Q: The target is a type II toxin-antitoxin system mRNA interferase toxin of the RelE/StbE family, from the Microgenomates group.

Target sequence: MFTLKITVTFSVTREKIVGSDEVLNKRIKTTLQKLAVNPSHPSLQSHKVNTQNYGIRWSSWVTGDIRIIWDYDSEQRLVIILLDIGTHSGTRKVYK

Starting minibinder: QLYWEKYVKKNFRDFVKEAFKIVFEENPASSPEEILEGIEKLMKQFLDDIAFLMEPPVDEEEKEEFKKLMKELEELSEEFLDEFYKYLEELEEQ

Modelled complex:
Amino acid sequence: MFTLKITVTFSVTREKIVGSDEVLNKRIKTTLQKLAVNPSHPSLQSHKVNTQNYGIRWSSWVTGDIRIIWDYDSEQRLVIILLDIGTHSGTRKVYK
Amino acid sequence: QLYWEKYVKKNFRDFVKEAFKIVFEENPASSPEEILEGIEKLMKQFLDDIAFLMEPPVDEEEKEEFKKLMKELEELSEEFLDEFYKYLEELEEQ
Repeated sequence: MFTLKITVTFSVTREKIVGSDEVLNKRIKTTLQKLAVNPSHPSLQSHKVNTQNYGIRWSSWVTGDIRIIWDYDSEQRLVIILLDIGTHSGTRKVYK
Repeated sequence: QLYWEKYVKKNFRDFVKEAFKIVFEENPASSPEEILEGIEKLMKQFLDDIAFLMEPPVDEEEKEEFKKLMKELEELSEEFLDEFYKYLEELEEQ
């Protein structure tokens, strides 16, 4: 099981995307739980992408067009760093 | 278990300090109350995520340890808000 390192960028962007949408908030929380247990879970469709701001990182599916950008911590065992969240297209795009 | 709790506390402390920096930098004309509200929202989201990730506890011992951790994080959040408020008041006096 991985420990999730929650970054401020992830949280700030998440707040902007979620607003008051409780269904989306719950889906994000469920995705975080799946990442912590098994980042390779098939429903996450985890794969590497060339991100706009972080180089090549892992991307996992939340719902619709929304993706979480993350990577393994190179210095801490069993830690996942949540780098950002957004869409693979549109105004909050996280891919190049 | 104890490693996870130590790491979460460290992450929370680092998160709150960085959140203050970012909210303050992005909102230089905001009142101290508006800045603190922004930080409080981010802290509440962090704590909500931690609580969700720990559910359900495996046994009664884990449940009690989880309650203690959440209480400690809530106390830390209050201490941080109080410290930030005092800092912002000092800036206004200058």

A: All structures and shifts in binding discussed here are computed predictions, unconfirmed by experiment.

Q: In the binder's first helix, I22 rests against target V8. What does I22Y do?

A: Predicted binding is essentially unchanged, so the parent sequence stays. The tyrosine reaches target V12 as well as V8, but binder A19 loses V8, which may cancel any gain.

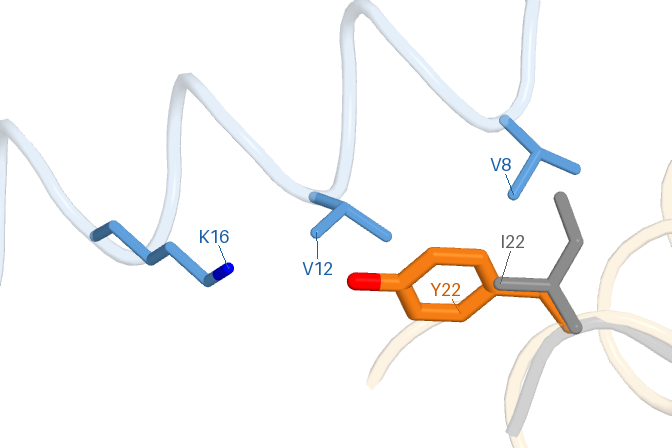
I22Y near target V8, V12 and K16, with the old side chain gray, the new one orange and target residues blue. These views use one predicted model apiece and draw its polar contacts as dashes; a bond that most other predictions lack is treated as absent in the text.

Q: What about F46H with F52L, in the second helix? F46 touches target I6, and F52 lies against target K26, K29 and Q33.

A: The variant performs about equally in silico and is set aside. H46 retains target I6, L52 keeps K29 and Q33, and binder N11 loses its contacts. Neither phenylalanine seems indispensable with these replacements.

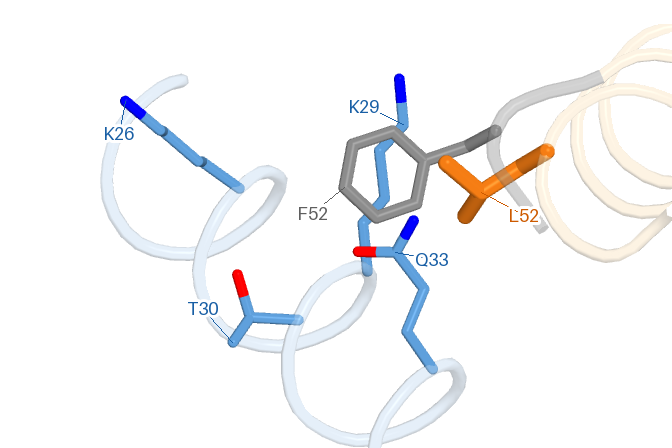
F52L beside target K26, K29, T30 and Q33.

Q: And F15I with F52W? F15, in the first helix, sits against target I6, T7, V8 and S11, while F52 covers the patch around target K29.

A: The predicted effect is strongly negative. The binder shifts, I15 only grazes target V8, and W52 meets target R14, N25, K29 and L32. Lost packing at 15 or added bulk at 52 could be responsible.

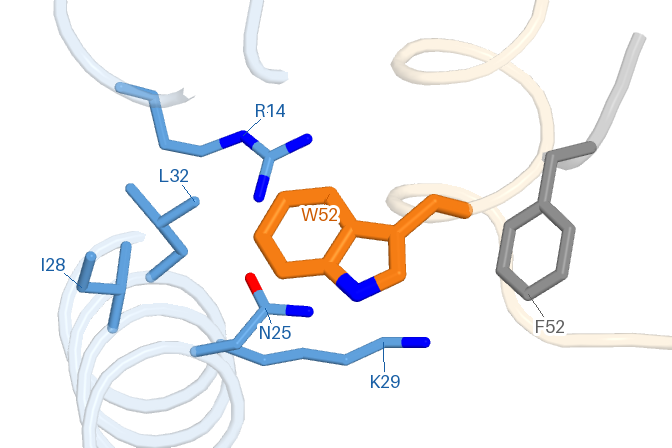
F52W near target R14, N25, K29 and L32, with the old binder overlaid on the new pose.

Q: E55, in the second helix, just brushes target Q33. How does E55K fare?

A: The predicted effect is neutral, and the change is dropped. Lysine makes the same marginal contact, suggesting that charge matters little here.

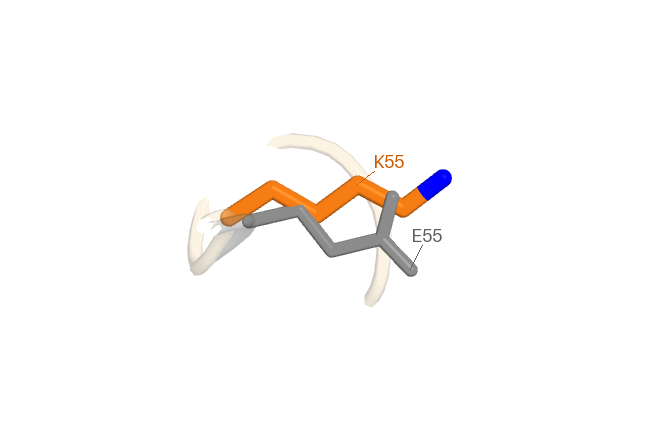
E55K, with no target residue near enough to draw.

Q: What happens with N11F and L53V together? N11, in the first helix, touches target K5 and hydrogen-bonds to the I6 backbone. L53, in the second, nestles against target L4, L32 and Q33.

A: The pair is predicted to strengthen binding, and this variant becomes the parent sequence. F11 gives up the hydrogen bond but spreads across target T3, K5, Q76 and V79, while V53 keeps leucine's partners. Binder D49 gains target L32, and F52 gains a backbone hydrogen bond with target Q33. The ring's broader packing may explain the gain, though neither change is tested alone.

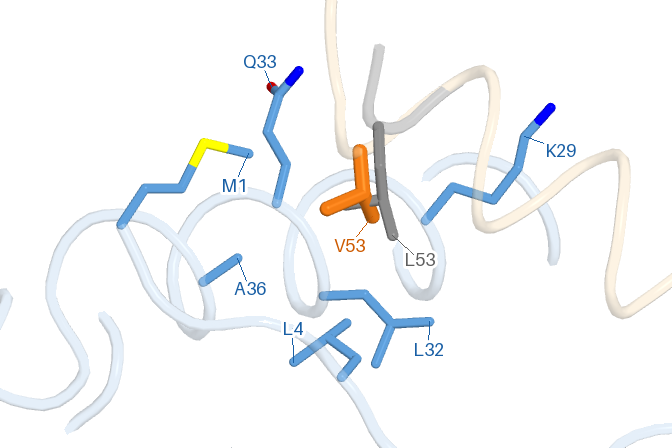
L53V among target L4, L32, Q33 and A36.

Q: D49, in the second helix, now touches target L32 and forms a salt bridge with target R14. What follows from D49N?

A: This variant is expected to be a much weaker binder. N49 hydrogen-bonds to target R14 and touches I6, and binder F52 loses its backbone hydrogen bond. Since asparagine is similar in size but uncharged, the missing charge pairing is the likely cause.

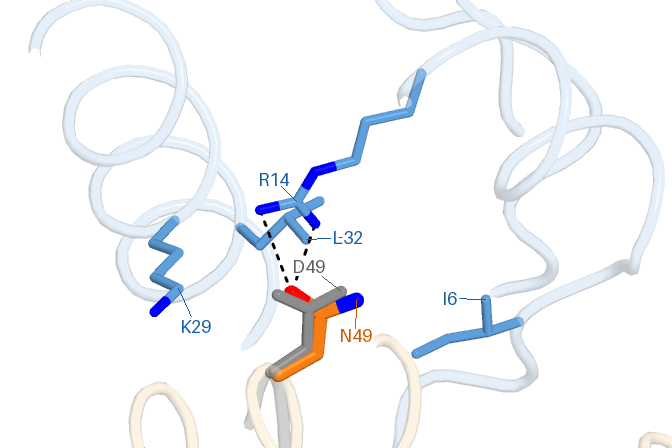
D49N with target I6, R14, K29 and L32.

Q: Binder V53 contacts target L4, L32 and Q33. What about V53N?

A: It underperforms the parent sequence in silico. The neighbors stay the same, so the cost probably comes from placing a polar amide against hydrophobic leucines.

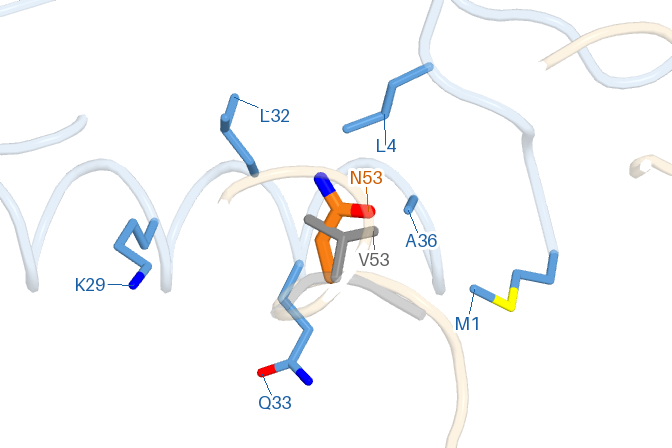
V53N among target L4, L32, Q33 and A36.

Q: I50, in the second helix, lightly touches target L4 and I6. What does I50V do?

A: Predicted binding holds about level, and the parent sequence is retained. The shorter valine has no lasting target contact, so that light touch apparently contributes little.

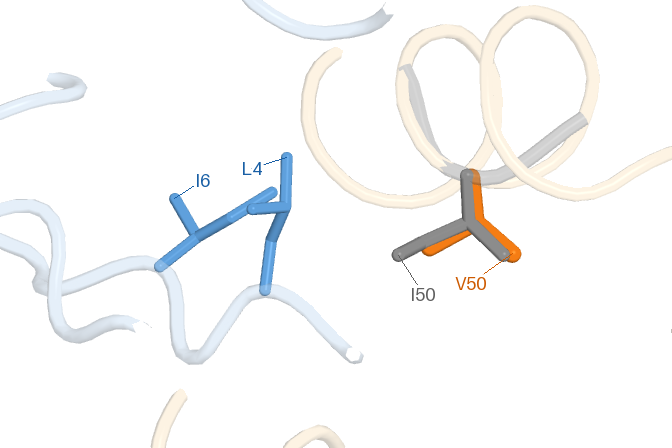
I50V near target L4 and I6.

Q: And F20L, at a first-helix position with no consistent target contact?

A: No appreciable difference is predicted, so F20 stays. Leucine also remains off the interface, which probably explains the tolerance. Binder Y3 gains a hydrogen bond to the target M1 backbone without evident benefit.

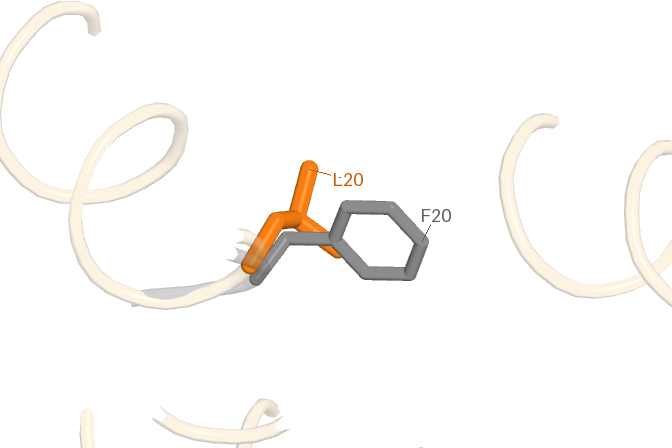
F20L, with no target residue within drawing range.

Q: How about L42Y with F46I? In the second helix, L42 meets target S11 and V12, and F46 meets target I6.

A: Together they are predicted to weaken binding greatly. The binder cannot be placed reliably, so there are no new contacts to interpret. Tyrosine might crowd the target, or isoleucine might fill the ring's space poorly.

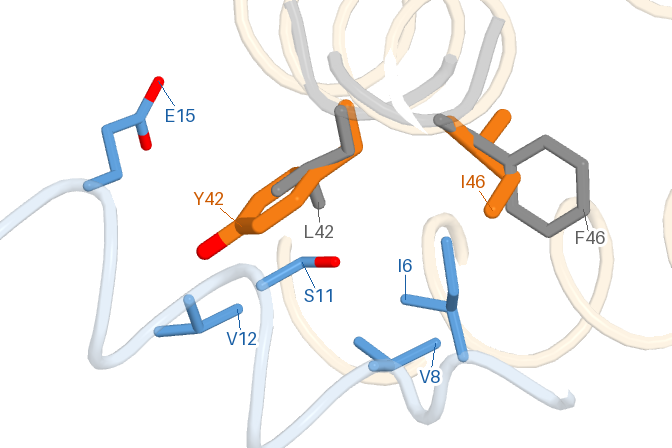
L42Y and F46I, overlaid on the earlier pose, near target I6, V8, S11, V12 and E15.

Q: What do Q45W and F52Q do on that helix? Q45 lies against target R14 and hydrogen-bonds to it, and F52 covers target K26, K29 and Q33.

A: Their predicted effect is negative. W45 touches target R14 and N25 without the hydrogen bond. Q52 hydrogen-bonds to target K29 and keeps the backbone bond with Q33, but its packing shrinks to K29. Either loss could account for the decline.

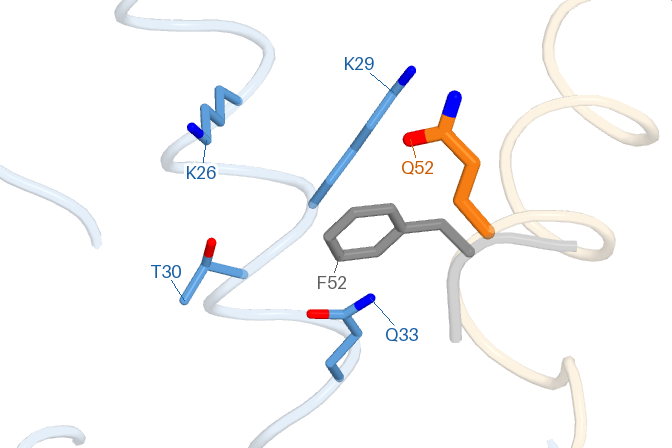
F52Q beside target K26, K29, T30 and Q33.

Q: Also in the second helix, K41 skims target E15, and D48 forms a salt bridge with target K29. What about K41Y with D48L?

A: The variant underperforms by a wide margin in silico. Y41 hydrogen-bonds to target E15, but L48 finds no stable partner, and binder L42, Q45 and F52 lose some packing. Removing charges that complement the target plausibly hurts, although the two changes cannot be separated.

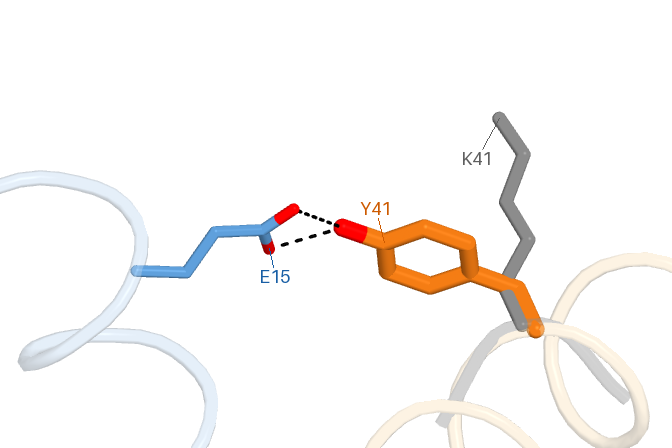
K41Y and target E15, with the old binder overlaid on the new pose.

Q: And F15G with L42Q? F15 covers target I6, T7, V8 and S11, next to where L42 meets target S11 and V12.

A: A far weaker binder is expected, and no trustworthy bound arrangement emerges. Glycine removes the ring and can destabilize a helix, while glutamine adds polarity, so both may erode this hydrophobic patch.

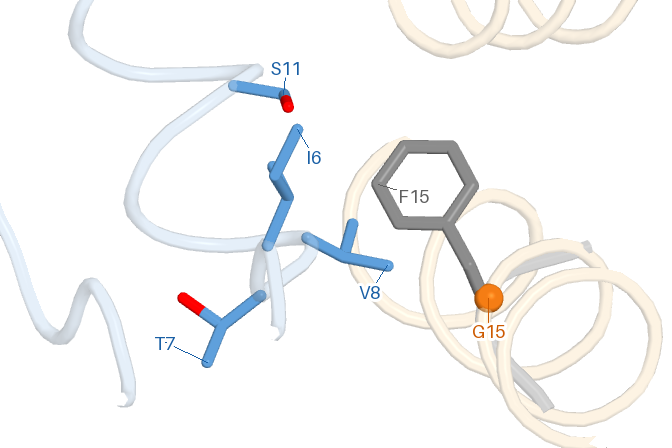
F15G, overlaid on the earlier pose, beside target I6, T7, V8 and S11.

Q: What does F15H alone do against that stretch of target I6, T7, V8 and S11?

A: It is predicted to weaken binding sharply. H15 keeps target V8 and hydrogen-bonds to S11 but loses I6 and T7, and binder F11, F52 and V53 also shed contacts. A smaller, polar ring apparently cannot replace phenylalanine's packing.

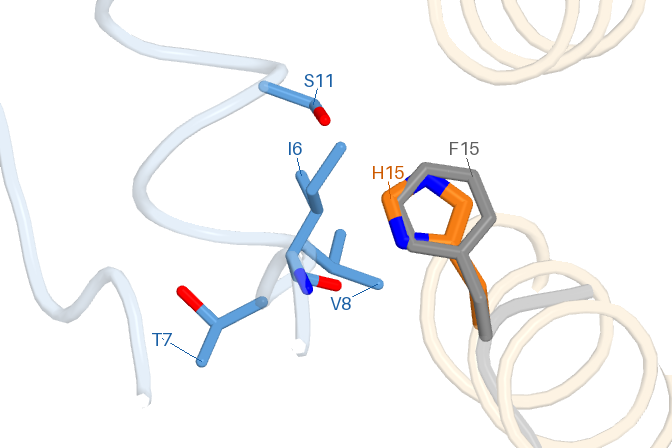
F15H beside target I6, T7, V8 and S11.

Q: How do G38R and E55S fare? Both lie in the second helix, where G38 has no regular target partner and E55 only grazes target Q33.

A: The predicted effect is heavily negative. The binder's placement is uncertain, so contacts offer no explanation. Position 55 tolerates lysine, which casts suspicion on the bulky arginine at 38 without proving it responsible.

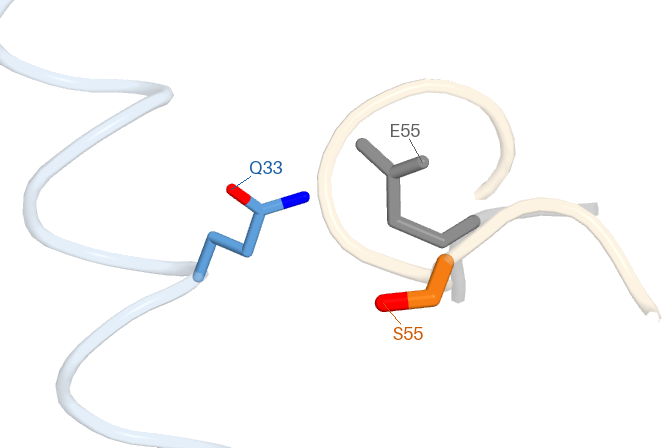
E55S, overlaid on the earlier pose, near target Q33.

Q: What about F46M with M54L, on the same helix? F46 rests on target I6, and M54 just reaches target M1.

A: This variant greatly underperforms in silico, again without a dependable bound structure. Position 46 may prefer a flat ring, since histidine is tolerated there, but every change at 46 comes paired with another.

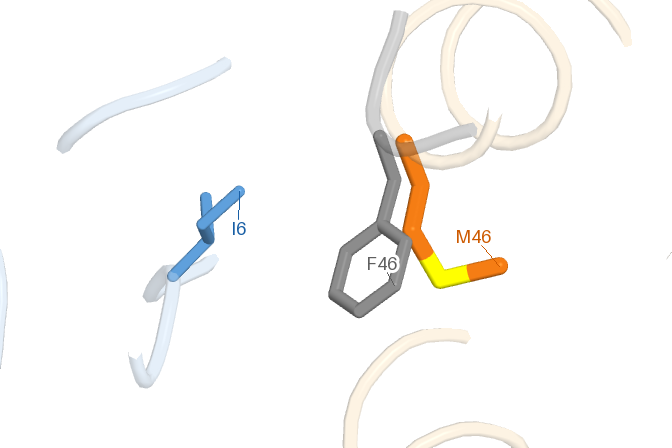
F46M, overlaid on the earlier pose, near target I6.

Q: And F15L, where the binder's ring meets target I6, T7, V8 and S11?

A: It is expected to be a much weaker binder. L15 holds only target V8, binder Y7 rearranges its contacts, and binder F11 loses target T3 and K5. Hydrophobicity alone seems insufficient without phenylalanine's size and shape.

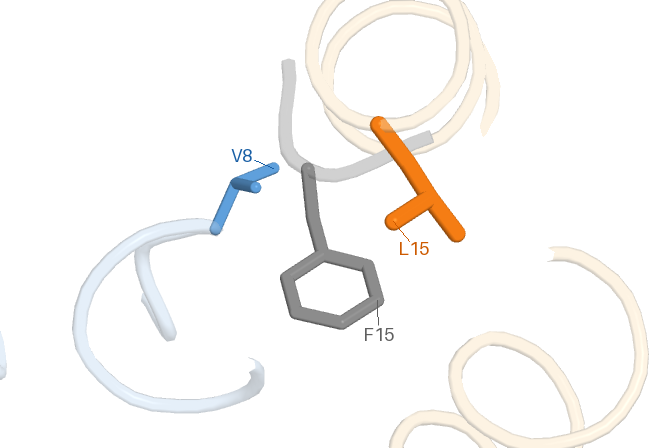
F15L and target V8, with the old binder overlaid on the new pose.

Q: P57, in the second helix, makes no sustained target contact. What does P57L do?

A: The predicted effect is positive, and the change joins the parent sequence. L57 settles against target M1 and V37, and binder W4 also gains M1, although binder F52 loses its packing against target Q33. Leucine probably helps by extending the interface onto uncovered hydrophobic surface.

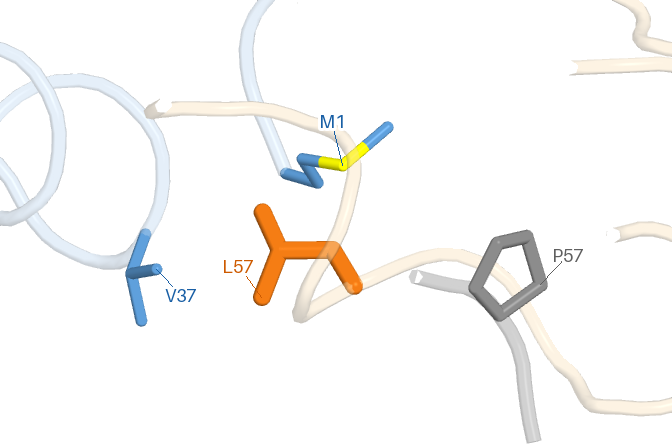
P57L with target M1 and V37, with the old binder overlaid on the new pose.

Q: Which design comes out best overall?

A: The one carrying N11F, L53V and P57L. It is expected to be a far stronger binder than the starting design, and its interface is modelled with confidence.

Final sequence: QLYWEKYVKKFFRDFVKEAFKIVFEENPASSPEEILEGIEKLMKQFLDDIAFVMEPLVDEEEKEEFKKLMKELEELSEEFLDEFYKYLEELEEQ

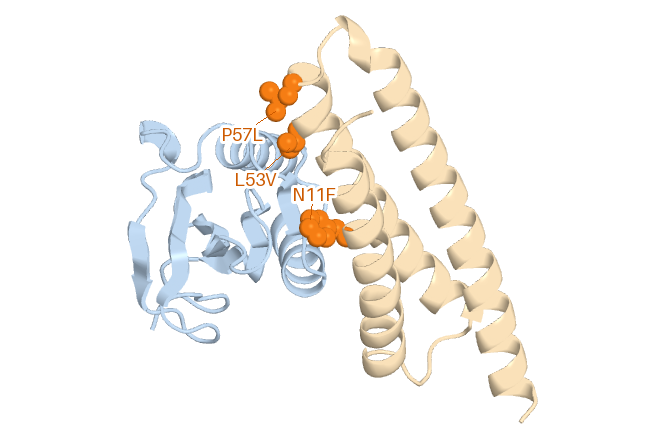
The final complex, with the target pale blue, the binder pale orange and side chains that differ from the start as orange spheres.

Q: What does this target want from a binder?

A: The predictions favor hydrophobic packing from two helices, supported by complementary charges. The clearest preferences are binder F15 against target I6, T7, V8 and S11, and a negative charge at binder 49 facing target R14. They also favor a nonpolar residue at 53 against target L4 and L32, and leucine at 57 against target M1 and V37.

Paired changes give less certain support for binder F11 across target T3, K5, Q76 and V79, leucine at 42, a ring at 46, and phenylalanine or leucine at 52. The same holds for binder K41 and D48, which form salt bridges with target E15 and K29 in the final model.

The predictions argue against shrinking binder F15, neutralizing D49, making 53 polar and, tentatively, adding bulk at 38. Where packing or a salt bridge is lost, a new hydrogen bond should not be assumed to make up for it.